The target is a YdhG-like domain-containing protein from Devosiaceae.

Target sequence: MVADLLQIVRSFPQPVADLAQNLALTLLSVRPDLDAKARLGWGSVNYRHPTAGFVCAIFPMEDHVSLVFEHGRLLSSPLLEGDGKQVRFIRFEPGTPIPEDEIAILLAEAIALKA

Starting nanobody, numbered sequentially along the chain: QVQLVETGGGLVQPGGSLKLSCAASGSTSNIYLMGWYRQAPGKQRELVATMGFNGVIDSEDSVKGRFTISRDNAKNTVYLQMNSLKPEDTAVYYCNAGKLFREGLHYWGQGTQVTVSS

Predicted structure:
């Protein structure tokens, strides 16, 4: 994960690269049962649960980091943005603390949707 | 279903250039990955270049500096600018598109022939 993540983020500004790496580790800290894979061709870090399957993905962007959920419309976090049919995302800005407790609640909800 | 249509292949002399284009149509939501693979006679299909929707590129070393991938996300179209073409670039070039939440679900075009011959 670490080497491939570095390849993904090297084309982004350093504050975004740092945030993407911090967020990637934070997701594993709050949900150590997730399997994280940095996918160079996709430009993302993809998170799968052993029984729920694909949960979310981290995308570094030019000036922020996006955390994307396939069925985000069914999730209740006030952090979620987007106007698509099902997909929602959270926008993380450099210099703003990562809200770990809110993310932990959201990840638990996202995993439970498959049950 | 997603349909991929490649254009821009052809016969070119060594040192020449071609630009390939591939447009996706149909159920195009959540296409996060687009790119190009190629297959020469008697060889396995191999990666040429891919681009994520955030602009991250993965490409084979032998084409770096000669081939440039680009995308128009609004049109669901990926391009491959091929410069300084060599006879070893002769292959069928296939467009590929992948959906994020279905990591194993990829769509392929029918391919376009590129022939580099003097």
């Amino acid at each position: 994960m670490v080497a491939d993540l570095l390849q993904i983020v090297r084309s982004f500004p350093q504050p975004v690269a740092d945030l993407a790496q911090n967020l990637a580790l934070t997701l594993l800290s709050v949900r150590p049962d997730l399997d994280a894979k940095a996918r160079l061709g996709w430009g993302s870090v993809n998170y799968r649960h052993p029984t729920a399957g694909f949960v979310c993905a981290i995308f570094p962007m030019e000036d922020h980091v996006s955390l994307v959920f396939e069925h985000g419309r069914l999730l209740s976090s006030p952090l979620l943005e987007g106007d698509g049919k099902q997909v929602r995302f959270i926008r993380f800005e450099p210099g703003t603390p990562i809200p770990e407790d809110e993310i932990a609640i959201l990840l638990a909800e996202a995993i439970a949707l498959k049950a | 279903q997603v349909q991929l249509v490649e254009t821009g292949g052809g016969l070119v002399q060594p040192g020449g250039s071609l630009k390939l284009s591939c447009a996706a149509s149909g159920s195009t939501s959540n296409i996060y990955l687009m790119g190009w693979y190629r297959q020469a006679p008697g060889k396995q299909r191999e990666l040429v270049a891919t681009m994520g929707f955030n602009g991250v590129i993965d490409s084979e070393d032998s084409v770096k500096g000669r081939f440039t991938i680009s995308r128009d996300n609004a049109k669901n179209t990926v391009y491959l600018q091929m410069n300084s073409l060599k006879p070893e670039d002769t292959a069928v070039y296939y467009c590929n598109a992948g959906k994020l939440f279905r990591e194993g679900l990829h769509y392929w075009g029918q391919g376009t022939q590129v022939t580099v011959s003097s």

All structures and binding outcomes here are computed predictions, not measurements.

## Variant 1: Y32W/L33I/E103W

In the starting binder, Y32 and L33 in CDR1 rest on target W42, with Y32 also reaching F59 and L33 reaching G41. E103 in CDR3 forms salt bridges with target R39 and R48, hydrogen-bonds to N46 and touches F54. What is your call on Y32W/L33I/E103W: keep, cut, or indifferent?

Keep; predicted binding improves, and this becomes the running best. W32 adds a hydrogen bond to the target's W42 backbone, I33 keeps the same neighbours, and W103 trades the salt bridges for contact with target W42, N46, F54, A57 and F59. Binder L100 loses its contacts with target W42, F54 and A57. Covering this largely aromatic patch may help, but this variant alone cannot assign the credit.

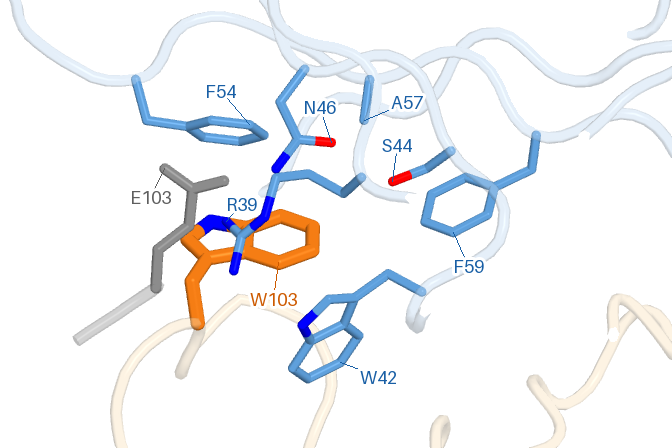
E103W, with the old side chain gray, the new one orange, and target residues including R39, W42 and F54 blue. The close-ups each come from a single predicted structure, whose polar contacts are dashed; only those that persist from model to model count as bonds in the text.

## Variant 2: W103E

Binder W103 spreads across target W42, N46, F54, A57 and F59. Does restoring glutamate with W103E undermine what the running best already does well?

Yes, the prediction is much worse. E103 recovers a salt bridge to target R39 and a hydrogen bond to N46 but gives up the aromatic contacts, while binder V56 loses target I8. Burying nonpolar surface seems to be worth more here than pairing charges.

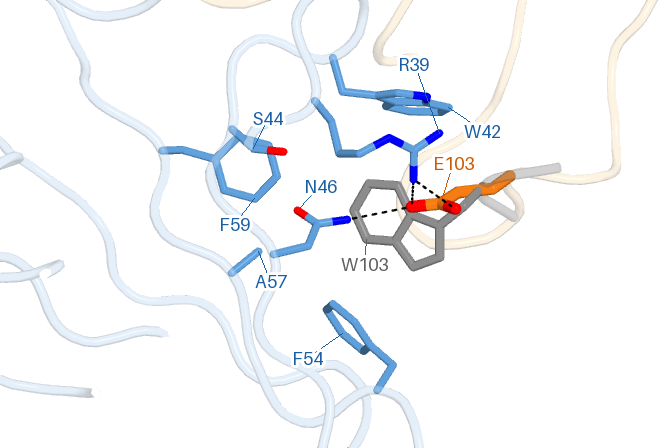
W103E beside target R39, W42, N46, F54 and F59.

## Variant 3: G98L

G98, in the binder's CDR3, only grazes target W42. Is binding lost with G98L?

Yes, predicted binding declines sharply, and the model finds no reliable placement for the binder. The loop may need glycine's small size or backbone freedom, though there are no contacts to confirm this.

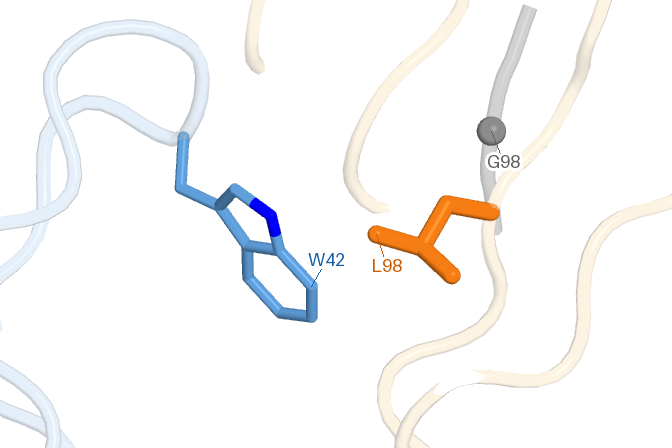
G98L next to target W42.

## Variant 4: L100W

L100 in CDR3 leans on target F59. Does the L100W variant hold on to the target more tightly?

Seemingly not; its predicted grip loosens greatly, and no dependable bound arrangement emerges. Tryptophan might seem a natural partner for phenylalanine, but with binder W32 and W103 also touching target F59, there may be no room for it.

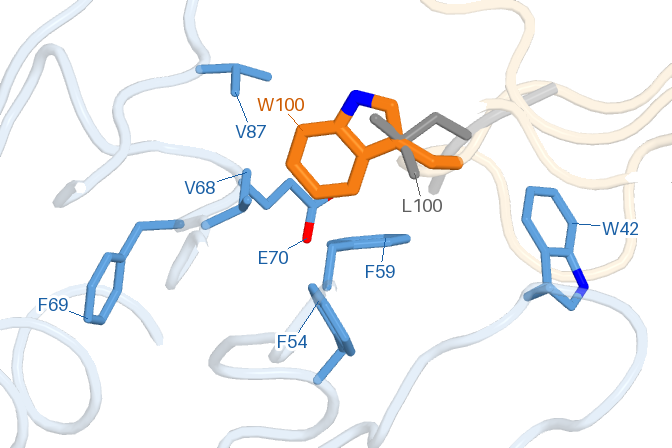
L100W among target W42, F54, F59 and V68.

## Variant 5: N54G/L100F/F101I

The binder's N54, in CDR2, touches target F12 and M61 and hydrogen-bonds to the backbone of G43 and P60. In CDR3, L100 meets target F59, while F101 lies against target F54, V68, F69, E70 and V87. Would N54G/L100F/F101I hurt how this binder sticks?

Yes, it is predicted to hurt badly, leaving the binder's position uncertain. Glycine has no amide side chain to offer the target's backbone, a plausible cost, but either CDR3 edit could also be responsible.

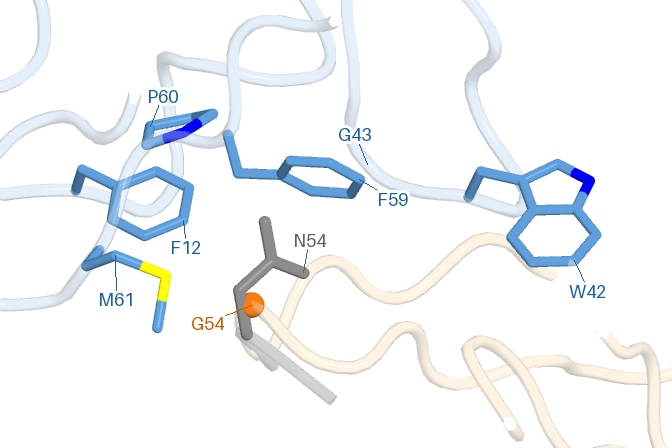
N54G, overlaid on the earlier design's pose, near target F12, G43, P60 and M61.

## Variant 6: F101L

The ring of binder F101 occupies the patch formed by target F54, V68, F69, E70 and V87. Does F101L compromise recognition of the target?

No, predicted recognition is about the same, and the running best retains F101. Leucine covers most of that patch, exchanging target F69 for F59. Elsewhere, binder W32 gains target M61 and binder D58 gains target G41. A suitably shaped aliphatic side chain can apparently stand in for the ring.

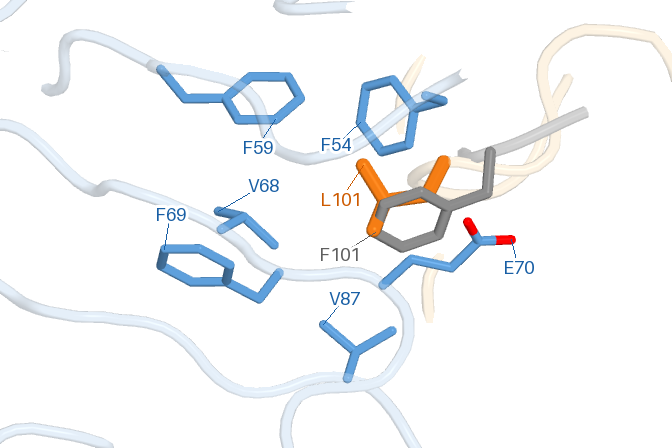
F101L against target F54, F59, V68, E70 and V87.

## Variant 7: W32Y

Binder W32 sits against target W42 and F59 and hydrogen-bonds to the W42 backbone. How would you call W32Y, a return to the starting residue: keep, cut, or indifferent?

Cut; predicted binding worsens greatly, with no trustworthy model of the complex. Tyrosine lacks that hydrogen bond in the starting design, so tryptophan's broad ring and NH donor probably both serve this site.

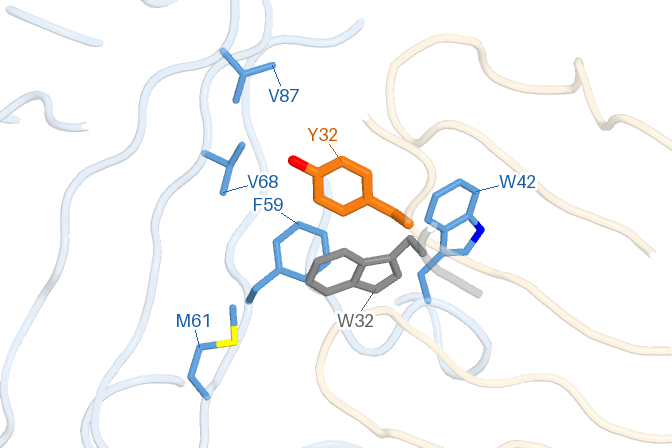
W32Y beside target W42, F59 and M61.

## Variant 8: V56W/I57G/W103M

In CDR2, V56 contacts target I8, F12 and G43, and I57 just brushes target L40. Binder W103 covers the patch around target W42 and F54. Does V56W/I57G/W103M undermine the strengths of the running best?

Yes, it is predicted to undermine them severely, and the binder cannot be placed with confidence. Crowding at 56, a looser backbone at 57 and loss of the ring at 103 are all possible causes.

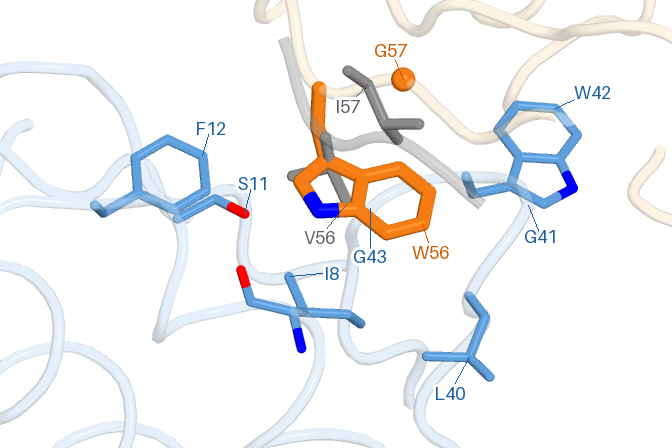
V56W and I57G near target I8, F12, L40 and G43.

## Variant 9: F101A

Binder F101 reaches the mostly nonpolar surface around target F54, V68 and V87. Is binding lost with F101A?

Yes, computed binding falls steeply, and no convincing complex results. Since leucine is tolerated here, the likely problem is that alanine's methyl group is too short to fill the space.

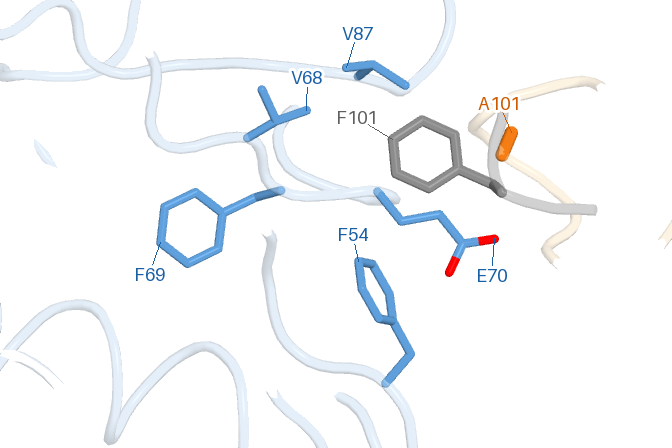
F101A facing target F54, V68, F69, E70 and V87.

## Variant 10: L100Y

Binder L100 has target F59 as its packing partner. Does the L100Y variant grip the target more tightly?

Seemingly not; its modelled hold is far weaker and its placement unresolved. Together with L100W, this suggests that large aromatic side chains fit poorly at 100, despite the aromatic surface opposite.

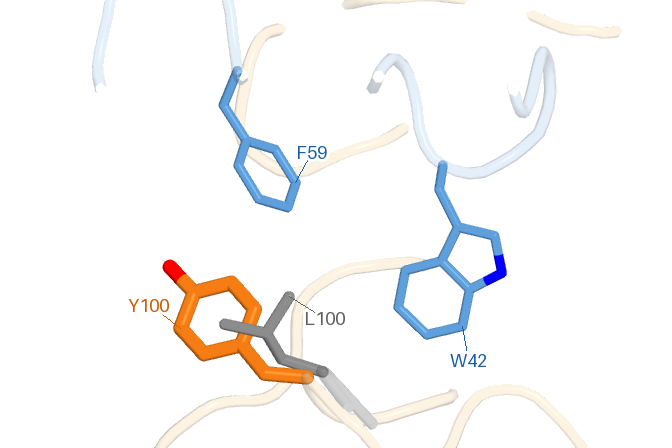
L100Y beside target W42 and F59.

## Variant 11: R102Q

R102 in CDR3 forms a salt bridge with target E70 in the starting design, but in the running best it only skims target W42. Would R102Q hurt how the binder sticks?

No, it is actually predicted to help, and R102Q joins the running best. Q102 makes no lasting contact with the target, so the contacts do not explain the gain.

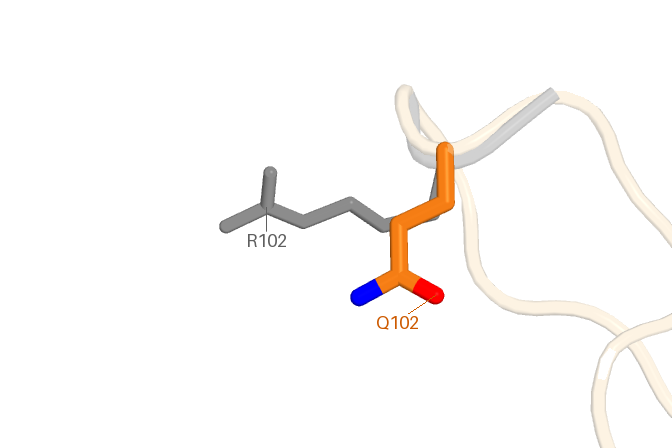
R102Q, with no target residue close enough to be drawn.

## Variant 12: F53I

F53 in CDR2 has no consistent partner on the target in the running best. Does F53I compromise recognition?

Yes, predicted recognition suffers, so F53 stays. Isoleucine finds no steady partner either. The cause may be indirect, perhaps a change in the loop that presents binder N54.

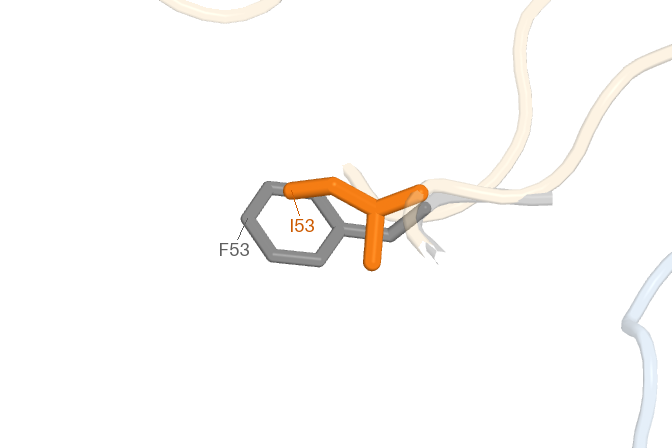
F53I, with no target residue near enough to show.

## Variant 13: V56L/W103F/G104S

Binder V56 touches target I8, F12 and G43. Binder W103 covers target W42, N46, F54, A57 and F59, its backbone now hydrogen-bonding to R39, while the adjacent G104 grazes target W42. Is V56L/W103F/G104S a keep, a cut, or indifferent?

A cut; predicted binding is far worse. L56 loses target F12, F103 loses target A57, and S104 remains marginal. Binder D58 also parts from target L40. These modest-looking swaps seem to thin the packing in both loops, though none can be blamed alone.

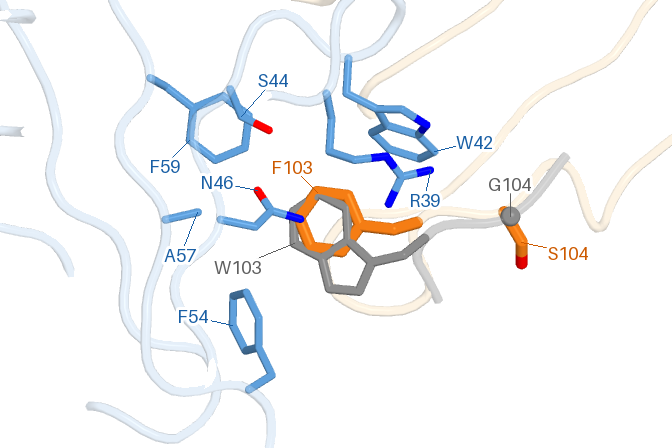
W103F and G104S near target R39, W42, F54 and A57.

## Variant 14: I57T/F101Y/G104A

Binder I57 and G104 lightly brush target L40 and W42, respectively, and F101 nestles against target F54, V68, E70 and V87. Does I57T/F101Y/G104A undercut what the running best does well?

Yes, heavily, according to the prediction, which yields no reliable binding geometry. Tyrosine's hydroxyl may be awkward to bury in a mostly nonpolar patch, but the other edits could equally disturb the binder's shape.

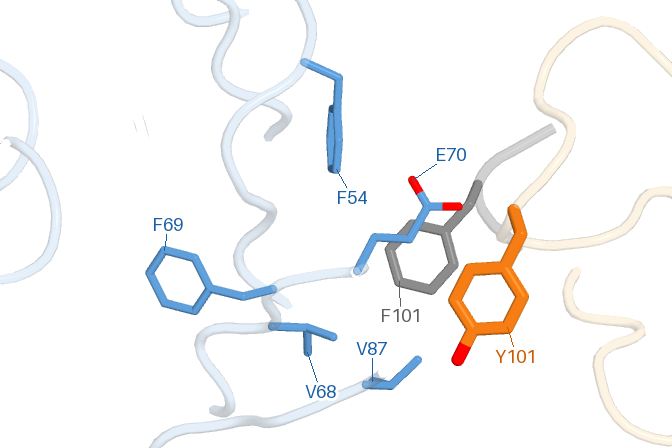
F101Y, overlaid on the earlier design's pose, by target F54, V68, E70 and V87.

## Variant 15: W32Q/N54G/F101Y

Binder W32 hydrogen-bonds to the target backbone at W42, and binder N54 does so at G43 and P60. F101 fills the patch around target V68. Is binding lost with W32Q/N54G/F101Y?

Yes, expected binding drops drastically, and the model cannot settle on a complex. Replacing both hydrogen-bonding residues plausibly contributes. N54G and F101Y each appear in an earlier losing variant, but neither is isolated.

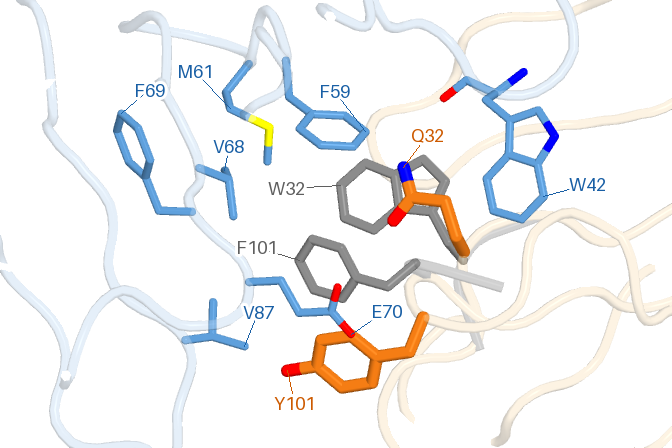
F101Y and W32Q, overlaid on the earlier design's pose, with target W42, F59, V68 and E70.

## Variant 16: G98S/L100I/F101M

Along CDR3, G98 skims target W42, L100 meets target F59, and F101 contacts target F54, V68, E70 and V87. Does the G98S/L100I/F101M variant hold on more tightly?

Seemingly not; its predicted grip is much looser. S98 now presses on target W42, I100 keeps F59, and M101 adds F59. Binder F53 and D58 gain target M61 and G41, respectively. However, binder N54 loses target M61, and W103 loses target A57 and F59. The new contacts may come at the expense of a better overall fit.

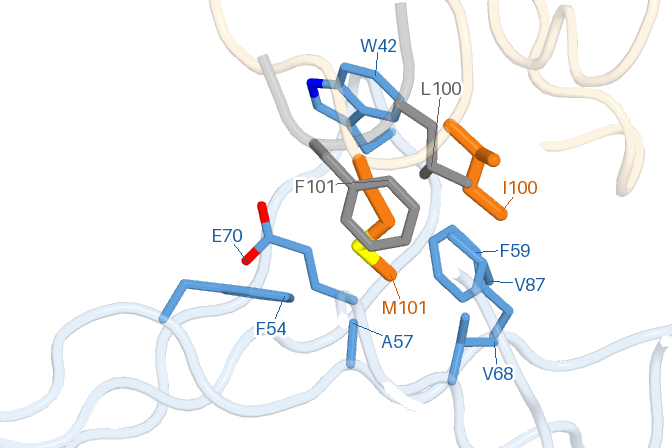
F101M and L100I among target W42, F54, F59 and V68.

## Variant 17: I33L/K99E/F101I

Binder I33 rests on target G41 and W42, K99 in CDR3 scarcely reaches W42, and F101 lies on target F54, V68, E70 and V87. Would I33L/K99E/F101I hurt how the binder sticks?

Yes, it is predicted to hurt greatly. I101 only grazes target W42 and F54, L33 loses target G41, and E99 stays peripheral. Binder W103 loses target N46, while D58 gains target G41. Isoleucine branches closer to the backbone than leucine and may fit poorly at 101, although the other edits, including the charge reversal, could also matter.

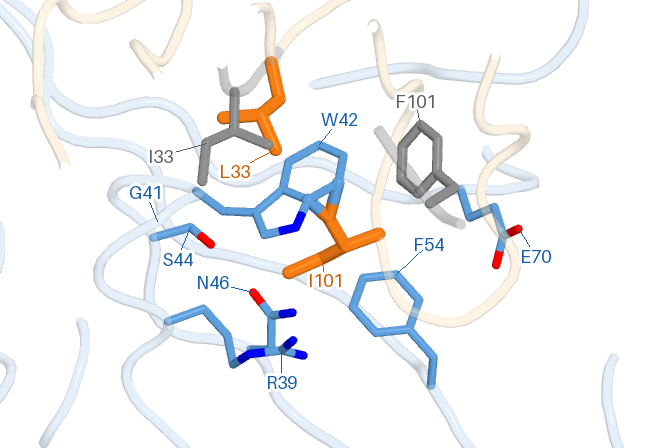
F101I and I33L near target G41, W42, F54 and E70.

## Variant 18: G52S/D58V/G104D

In CDR2, G52 hardly meets target G41, and D58 lies against target L40. G104 in CDR3 brushes target W42. Does G52S/D58V/G104D compromise recognition?

No, predicted recognition improves, and all three edits enter the running best. S52 settles against target W42, V58 keeps target L40, and D104 just reaches target R39, while binder W103 loses target A57 and F59. Valine may suit the nonpolar L40 better, and aspartate may benefit from the positive R39, though no salt bridge appears. Their separate contributions are unknown.

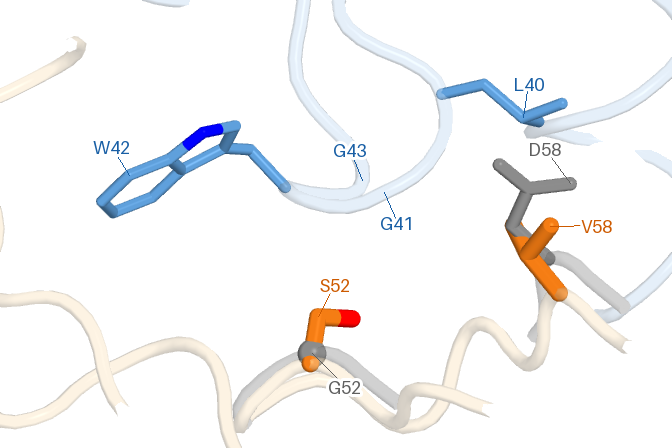
D58V and G52S beside target L40, G41, W42 and G43.

## What the target wants

The best design overall carries Y32W/L33I/G52S/D58V/R102Q/E103W/G104D. It is predicted to bind far better than the start, with a confidently modelled interface.

Final sequence: QVQLVETGGGLVQPGGSLKLSCAASGSTSNIWIMGWYRQAPGKQRELVATMSFNGVIVSEDSVKGRFTISRDNAKNTVYLQMNSLKPEDTAVYYCNAGKLFQWDLHYWGQGTQVTVSS

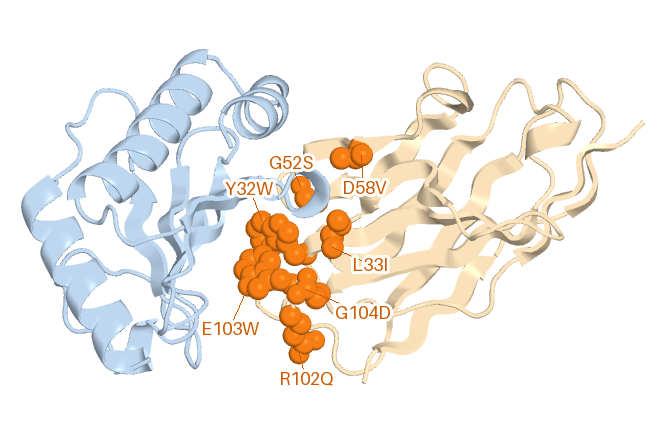
The whole final complex, with the target pale blue, the binder pale orange and side chains that differ from the start as orange spheres.

The predictions favor a binder that surrounds target W42 and covers the nonpolar surface nearby. Single reversions support tryptophan at binder position 32, where it packs and hydrogen-bonds to the target backbone, and at 103, where it lies against target W42, N46 and F54. Position 101 wants phenylalanine or leucine to reach target F54, V68 and V87. Leucine at 100, glycine at 98, phenylalanine at 53 and glutamine at 102 each fare better than the alternatives tried.

With evidence only from combined edits, the favored design also has I33 against target G41 and W42, N54 bonding to the target backbone, and valines at 56 and 58 against target F12 and L40, respectively.

The predictions argue against leucine's bulk at 98, large aromatics at 100, alanine at 101, tyrosine at 32, and giving up the ring at 103 for a salt bridge.